The target is a bleomycin resistance protein from Maricaulaceae, a member of a family known for sequestering the antibiotic bleomycin. The site takes in an exposed β-strand edge, the sheet face beside it, and parts of nearby loops and a helix.

Target sequence: MTTGTRLTRAIPVLPSLKVADSLTFFKQLGFAAWAWEDPPSYGGVTRDGAELHFFTTDRKEVCEWTSCRVDVDDITGIHEQALAAGCIHPNGGLEDKPWGYREFAILDPFGVLVTFGQNLED

The starting design is an 84-residue minibinder: SESLAALLRRLYQRQRDELIDEMSVEEIVEFIREFVEGSPDFIADDVYFDEETGDVVTELRNLSGRRGSMWVNVENFRAALRAR

Co-folded model of the target and the binder:
């Protein structure tokens, strides 16, 4: 007898030309990392409740067409880390958007876009 | 059996639940080693501090012998303690 199903969260699985480099990049942003094998073809990063995975591809265009969003409760800290890492997208600086979010975007080493957003209406 | 992602999440939960104050690098290495060695699904091959990166590196295997790694930055780990 099964009472019900609760979906808890989604985990983006992002493309990478070299998983080890993706892990190193997100560690600069305060994520902890894990990987299988060396060199890894699959791995992931976690910070608080956020989790991202990485798989290997040889197609840079797949990276460049991929994006995801990460919600954050207080964007100040992750923004300071992104500034220090120099990874903020030139057109994605910190800004209050008309849809009620304060957000900025980063590019990872392979052109994957990640947007961090704080819901200002909470 | 537990995944590496789940093991890493549990490590951070354990840190928060135990309300541990300031930890030295050596204490963090031992905390992580004991935590991983307490897991029935993993064998810790080595747990050490990498001075070049500032990470505690855990090299481990699951019960099938598949090798994996975890990286936990010391300053990030300490920051999580101070935020509670």
């Amino acid at each position: 007898m099964t009472t019900g199903t609760r979906l808890t969260r989604a985990i983006p699985v992002l493309p990478s030309l070299k998983v080890a480099d993706s892990l190193t990049f997100f560690k600069q942003l305060g994520f902890a990392a894990w990987a299988w094998e060396d060199p890894p073809s699959y791995g992931g990063v976690t910070r608080d409740g956020a989790e991202l995975h990485f798989f290997t591809t040889d197609r840079k265009e797949v990276c460049e067409w991929t994006s995801c969003r990460v919600d954050v409760d207080d964007i100040t800290g992750i923004h300071e880390q992104a500034l220090a890492a120099g990874c903020i997208h030139p057109n994605g600086g910190l800004e209050d958007k008309p849809w009620g979010y304060r957000e900025f975007a980063i590019l990872d080493p392979f052109g994957v876009l990640v947007t961090f957003g704080q819901n200002l209406e909470d | 059996s537990e995944s590496l992602a789940a093991l890493l999440r549990r490590l951070y939960q354990r840190q928060r639940d135990e309300l541990i104050d300031e930890m030295s690098v050596e204490e963090i290495v031992e905390f992580i080693r004991e935590f991983v060695e307490g897991s029935p699904d993993f064998i810790a091959d080595d747990v050490y501090f990498d001075e070049e990166t500032g990470d505690v590196v855990t090299e481990l295997r699951n019960l099938s012998g598949r090798r994996g790694s975890m990286w936990v930055n010391v300053e990030n780990f300490r920051a999580a303690l101070r935020a509670r």

Every structure and outcome here is a computational prediction, and nothing comes from an assay.

The binder's first helix lies across target residues A32 to W36, while its third strand pairs with the backbone of target A33, A35 and E37. Each variant makes one substitution in the baseline, the best design so far, and is compared with it.

## Variant 1: S69W

Binder S69, in the third strand, makes a backbone hydrogen bond with target A35. S69W is predicted to leave the design about as good a binder, so the baseline stays.

The tryptophan keeps that bond and also rests against target E37 and D38. Extra contact with this acidic loop is apparently not enough in itself.

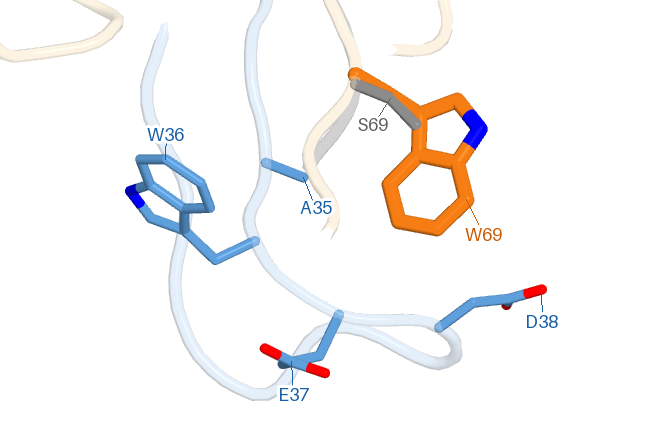
S69W, with the old side chain in gray, the new one in orange, and target A35, W36, E37 and D38 in blue. In every panel, a dashed line is a polar contact in that particular model; the text goes by what most predictions agree on, which may be fewer bonds.

## Variant 2: G68S

Next door, binder G68 only grazes target A35, W36 and E37. In the G68S variant, the binder's predicted hold on the target is far weaker, and glycine stays.

No reliable bound arrangement emerges. The position may have no room for a side chain, or may need a backbone shape that glycine adopts most easily.

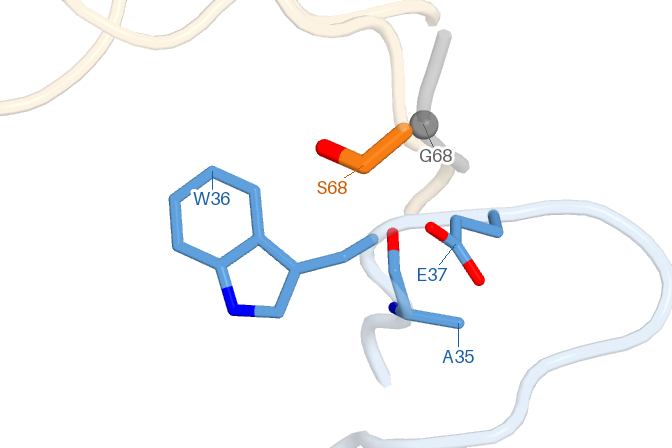
G68S beside target A35, W36 and E37.

## Variant 3: A5Y

Binder A5 sits in the first helix, against target W34. A5Y seems to hurt predicted binding and is set aside.

The tyrosine still meets W34 and reaches target I11, E51 and H53, but the salt bridge from binder R9 to target E51 disappears. The ring may displace an interaction worth more than those it adds.

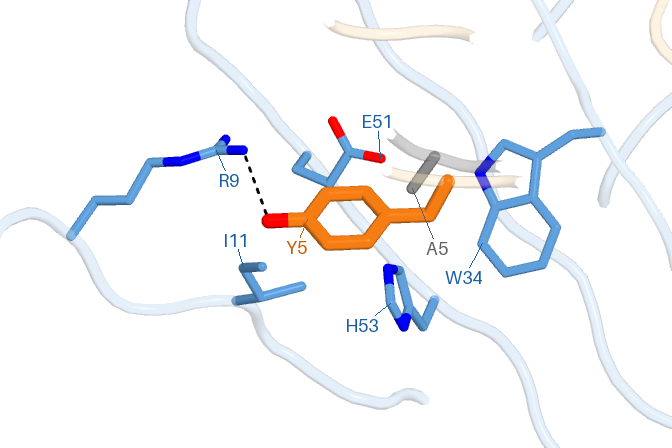
A5Y with target R9, I11, W34, E51 and H53.

## Variant 4: N62D

Binder N62, in the second strand, leans on target W36. With N62D, modelled binding would probably be more or less untouched, so asparagine remains.

The aspartate keeps the W36 contact, while binder R66 loses its salt bridge to target E37. That bridge may contribute little, as is common for charge pairs exposed to water.

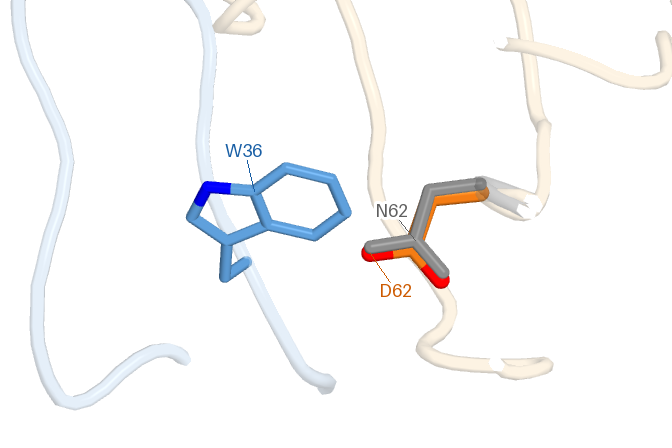
N62D next to target W36.

## Variant 5: G68R

G68R puts a long, positive side chain where the binder's glycine lightly brushes target A35, W36 and E37. The computed outcome is a steep decline in binding, and the substitution is dropped.

Arginine could in principle pair with target E37, but no convincing complex is found. With serine and arginine both so costly, the likely problem is the loss of glycine itself.

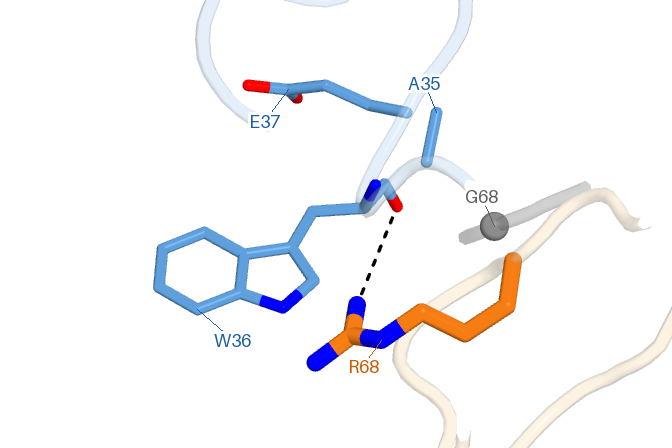
G68R beside target A35, W36 and E37.

## Variant 6: S69Y

S69Y replaces the binder serine whose backbone pairs with target A35. The modelled interface is plausibly more stable afterward, and this variant becomes the baseline.

Tyrosine preserves the backbone bond and lies against target E37 and D38. Tryptophan reaches the same residues without benefit, so tyrosine's shape or hydroxyl may better suit this polar loop.

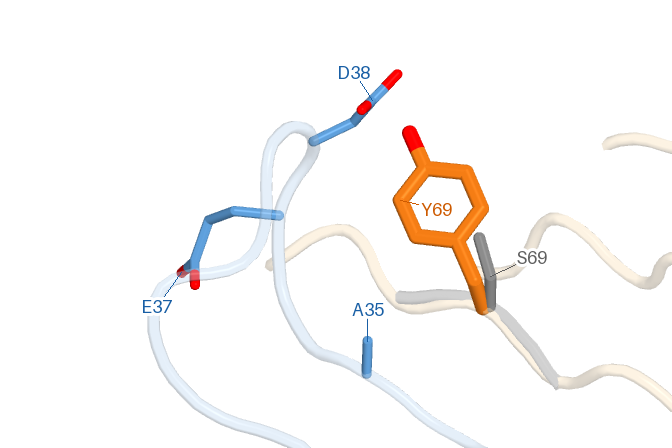
S69Y with target A35, E37 and D38.

## Variant 7: L4Q

Binder L4, early in the first helix, nestles against target W34 and W36. L4Q leaves a binder that is predicted to be weaker, so leucine is retained.

Glutamine touches both tryptophans and adds a hydrogen bond to the backbone of target A35. That bond probably fails to repay the cost of moving a polar amide out of water and into a greasy spot.

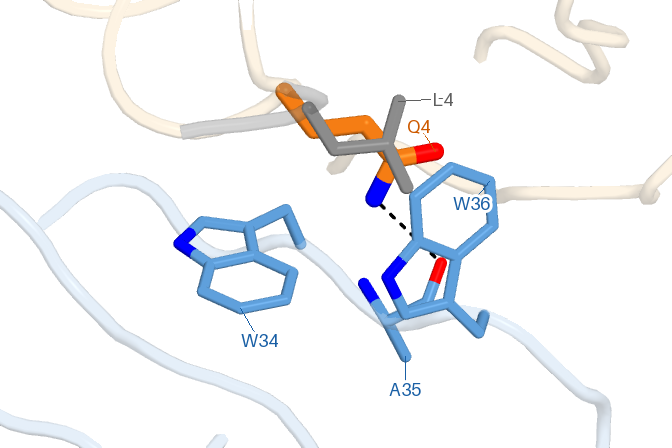
L4Q with target W34, A35 and W36.

## Variant 8: L8V

One helical turn along, binder L8 covers target A32, A33, W34 and T46. In the L8V variant, the computed hold on the target is much weaker, and the baseline stands.

Valine reaches W34 and T46 but loses both alanines. It probably leaves this patch underfilled, and its branching close to the backbone is also less favorable in a helix.

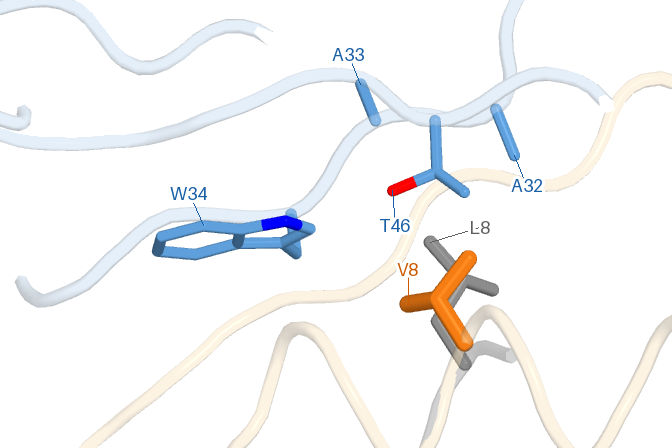
L8V against target A32, A33, W34 and T46.

## Variant 9: F42M

Binder F42, in the first strand, makes only glancing contact with target W36. F42M appears to hurt binding in the prediction and is not kept.

Methionine is just as marginal a contact, but binder L8 no longer meets target T46. The effect may be indirect, with the phenylalanine helping to hold the first helix in position.

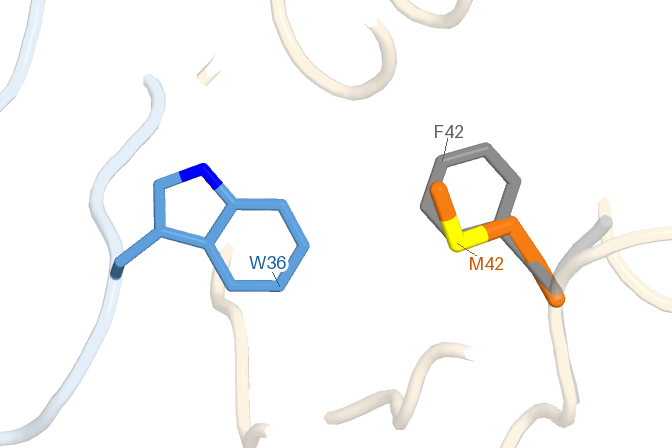
F42M near target W36.

## Variant 10: Y69F

Y69F removes the hydroxyl from the binder tyrosine that pairs with target A35 and lies against E37 and D38. Predicted binding would probably be compromised by this change, so tyrosine stays.

Phenylalanine makes the same contacts, which therefore don't explain the loss. The comparison points to the hydroxyl, perhaps because a polar tip is more comfortable beside acidic side chains, although no specific hydrogen bond from it is evident.

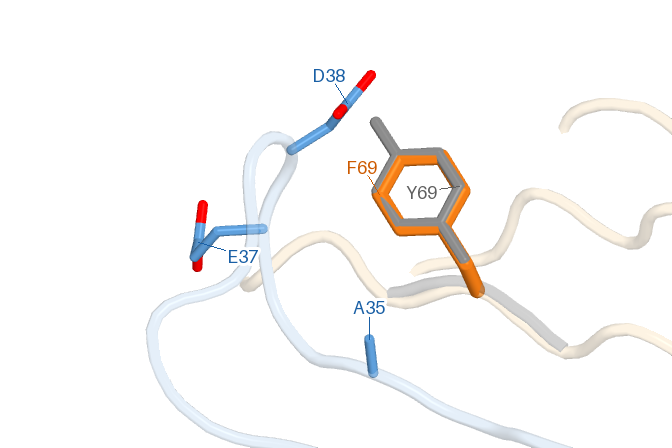
Y69F with target A35, E37 and D38.

## Variant 11: L4E

L4E places a negative charge where the binder's leucine meets target W34 and W36. The result is a large decline in predicted binding, and the variant is discarded.

Glutamate touches W34 and hydrogen-bonds to W36. Elsewhere, binder L8 loses target T46, binder N62 loses target W36, and binder R66 loses its salt bridge to target E37. A charge is probably even harder to bury here than glutamine's amide, and the disturbance seems to spread.

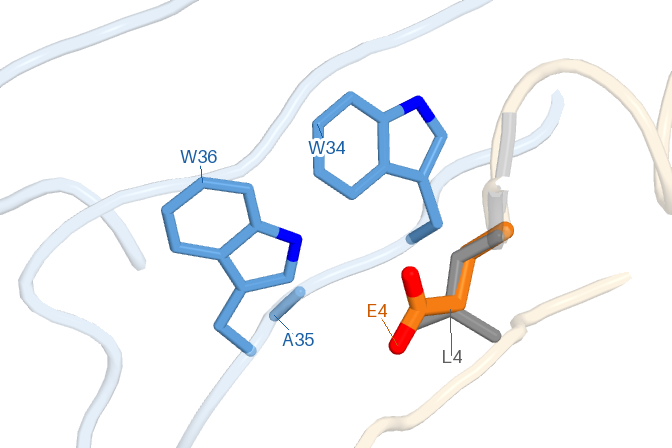
L4E with target W34, A35 and W36.

## Variant 12: L8F

L8F brings an aromatic ring to the binder position covering target A32, A33, W34 and T46. The predicted interface is plausibly more stable, and F8 joins Y69 in the baseline.

Phenylalanine touches the same residues, while binder Y12 gains contact with target T46, R47 and D48. The broader side chain likely fills the patch more completely and may adjust how the helix sits.

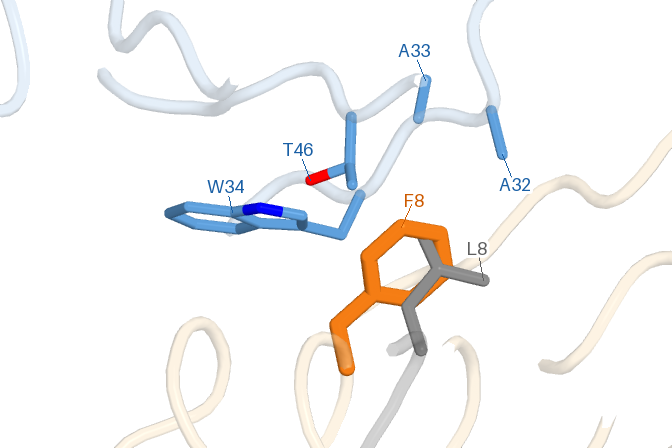
L8F against target A32, A33, W34 and T46.

## Variant 13: V72I

Binder V72, in the third strand, scarcely reaches target A32. V72I is expected to leave a roughly equally good binder, and valine is kept.

Isoleucine also just skims A32, so its extra carbon probably finds little to do at the interface.

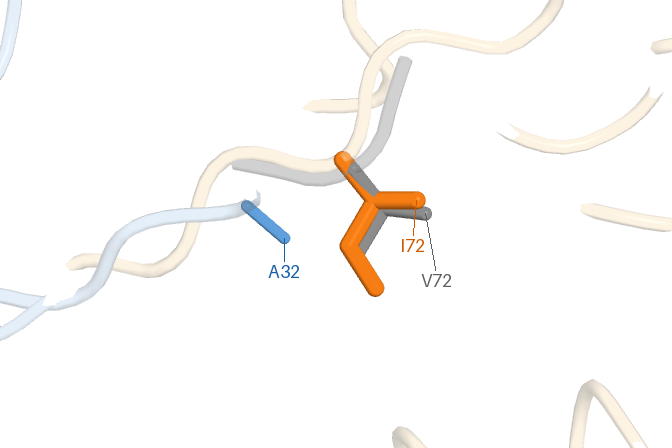
V72I near target A32.

## Variant 14: W71Q

Binder W71 spreads over target K27, A33, W34 and A35, and its backbone pairs with A33. In the W71Q variant, the modelled grip on the target is weaker, so tryptophan remains.

Glutamine keeps the backbone bond and both touches and hydrogen-bonds to K27, but gives up the other packing. Binder Y69 shifts from target E37 and D38 toward A35, and binder N76 gains a hydrogen bond to the target K27 backbone. The new polar bonds apparently cannot replace the broad ring.

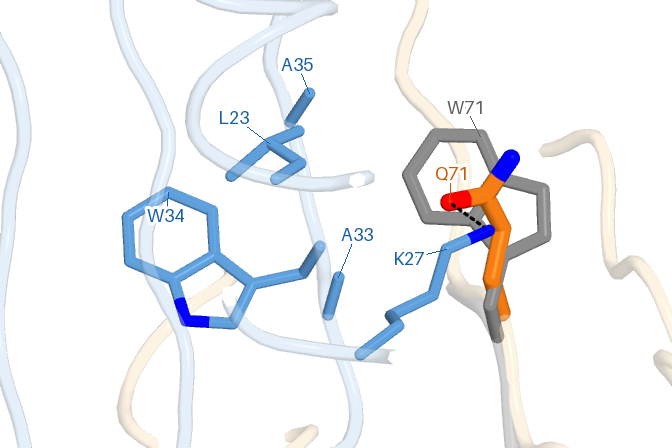
W71Q with target L23, K27, A33, W34 and A35.

## Variant 15: L4W

L4W offers a much larger hydrophobic side chain where the binder's leucine contacts target W34 and W36. It leaves the design a far weaker binder in the prediction and is not carried forward.

The binder cannot be placed on the target with confidence, so crowding is only a likely explanation. Taken with glutamine and glutamate, the result suggests that this position needs both nonpolar character and moderate size.

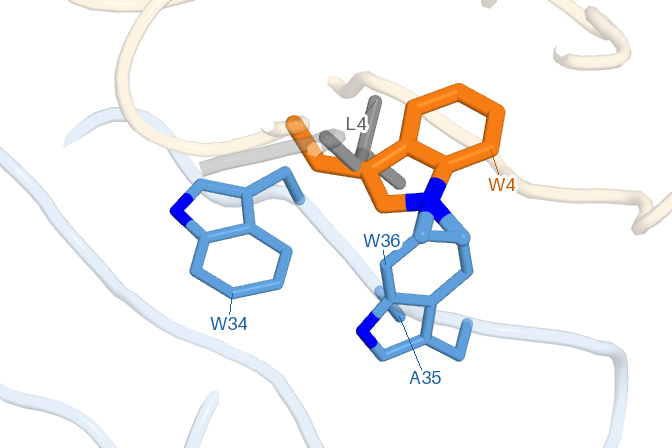
L4W with target W34, A35 and W36.

## Variant 16: Y69S

Y69S restores the binder's original serine, removing the ring that rests on target E37 and D38. The predicted hold on the target is far weaker, and the baseline keeps tyrosine.

Only the backbone bond to target A35 survives. The loss supports the idea that tyrosine's contact with the loop still matters now that F8 is in place.

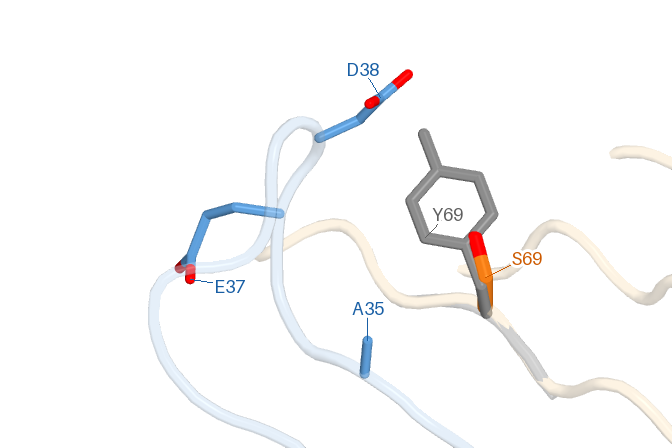
Y69S with target A35, E37 and D38.

## Variant 17: Y12R

Binder Y12, in the first helix, touches target A32, T46, R47 and D48 and hydrogen-bonds to the D48 backbone. Y12R seems to help computed binding and enters the baseline.

Arginine keeps only the A32 contact, but binder R16 now settles against target D48 and bonds to its backbone. The gain may come from making room for R16, or from extra positive charge near an acidic residue. This variant cannot separate the two.

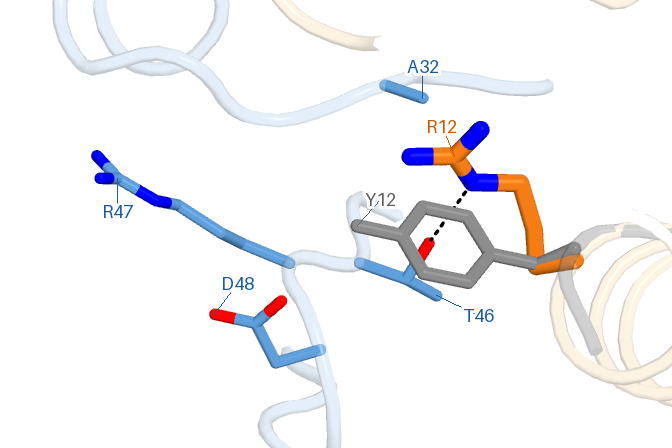
Y12R with target A32, T46, R47 and D48.

## Variant 18: F8L

F8L returns leucine to the binder position over target A32, A33, W34 and T46. Modelled binding would probably be severely compromised, so phenylalanine stays.

Leucine touches the same residues, while binder R16 trades its packing and backbone hydrogen bond at target D48 for a salt bridge. The trend from valine through leucine to phenylalanine suggests that fuller coverage of this patch is what counts.

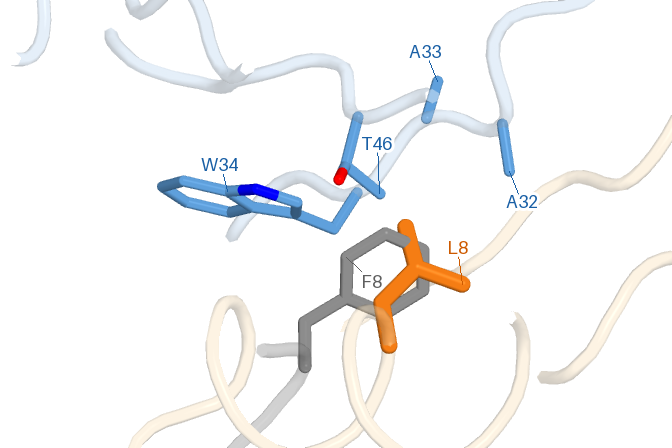
F8L against target A32, A33, W34 and T46.

## Variant 19: W71D

W71D puts a short acidic residue in place of the binder ring spanning target K27, A33, W34 and A35. The expected outcome is a sharp decline in binding, and the baseline is unchanged.

Aspartate forms a salt bridge with K27 and keeps the backbone bond to A33, but the ring's packing is gone. Binder Y69 again moves from target E37 and D38 to A35. As with glutamine, a polar link to the lysine seems a poor exchange for that surface.

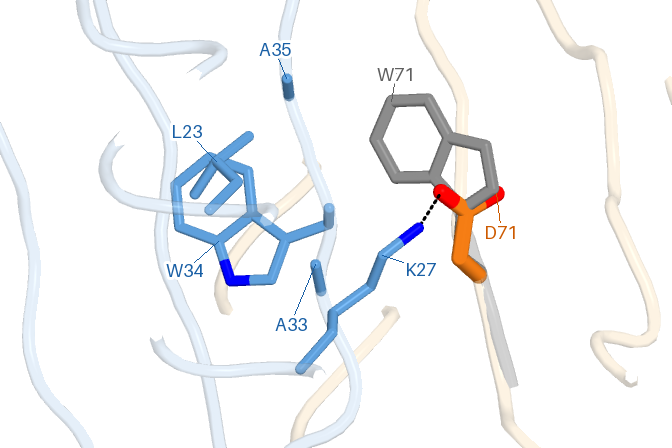
W71D with target L23, K27, A33, W34 and A35.

## What this target wants from a binder

The best design is L8F+Y12R+S69Y, predicted to bind far better than the start and with a confidently modelled interface.

Final sequence: SESLAALFRRLRQRQRDELIDEMSVEEIVEFIREFVEGSPDFIADDVYFDEETGDVVTELRNLSGRRGYMWVNVENFRAALRAR

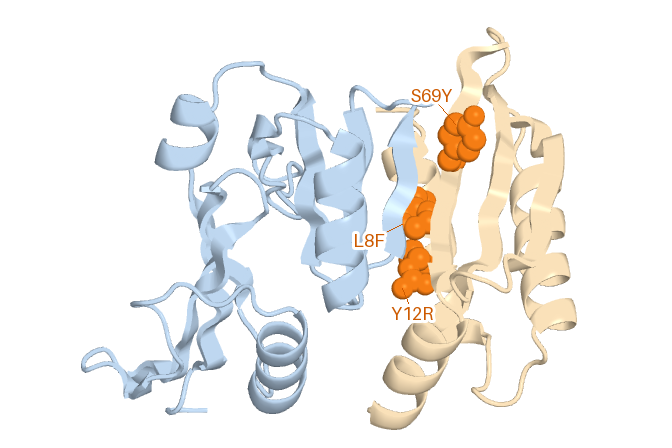
The final complex, with the target in pale blue, the binder in pale orange, and the side chains of L8F+Y12R+S69Y as orange spheres.

The predictions favor a binder that pairs a strand with the backbone of target A33, A35 and E37 and covers the neighboring nonpolar surface with well-fitted side chains. On the binder's helix, that means a medium-sized leucine at position 4 against target W34 and W36, and phenylalanine at 8 over target A32 to W34 and T46. A small alanine does better than tyrosine at 5, and arginine is preferred to tyrosine at 12, with binder R16 engaging target D48.

On the binder's pairing strand, the predictions favor glycine at 68, tyrosine with its hydroxyl at 69 beside the target's acidic loop, and a broad tryptophan at 71. Binder F42 is worth keeping despite its modest contact, while positions 62 and 72 tolerate the conservative changes tried.

They argue against trading hydrophobic packing at binder positions 4 or 71 for a hydrogen bond or salt bridge, against shrinking position 8, and against adding bulk at 4, 5 or 68.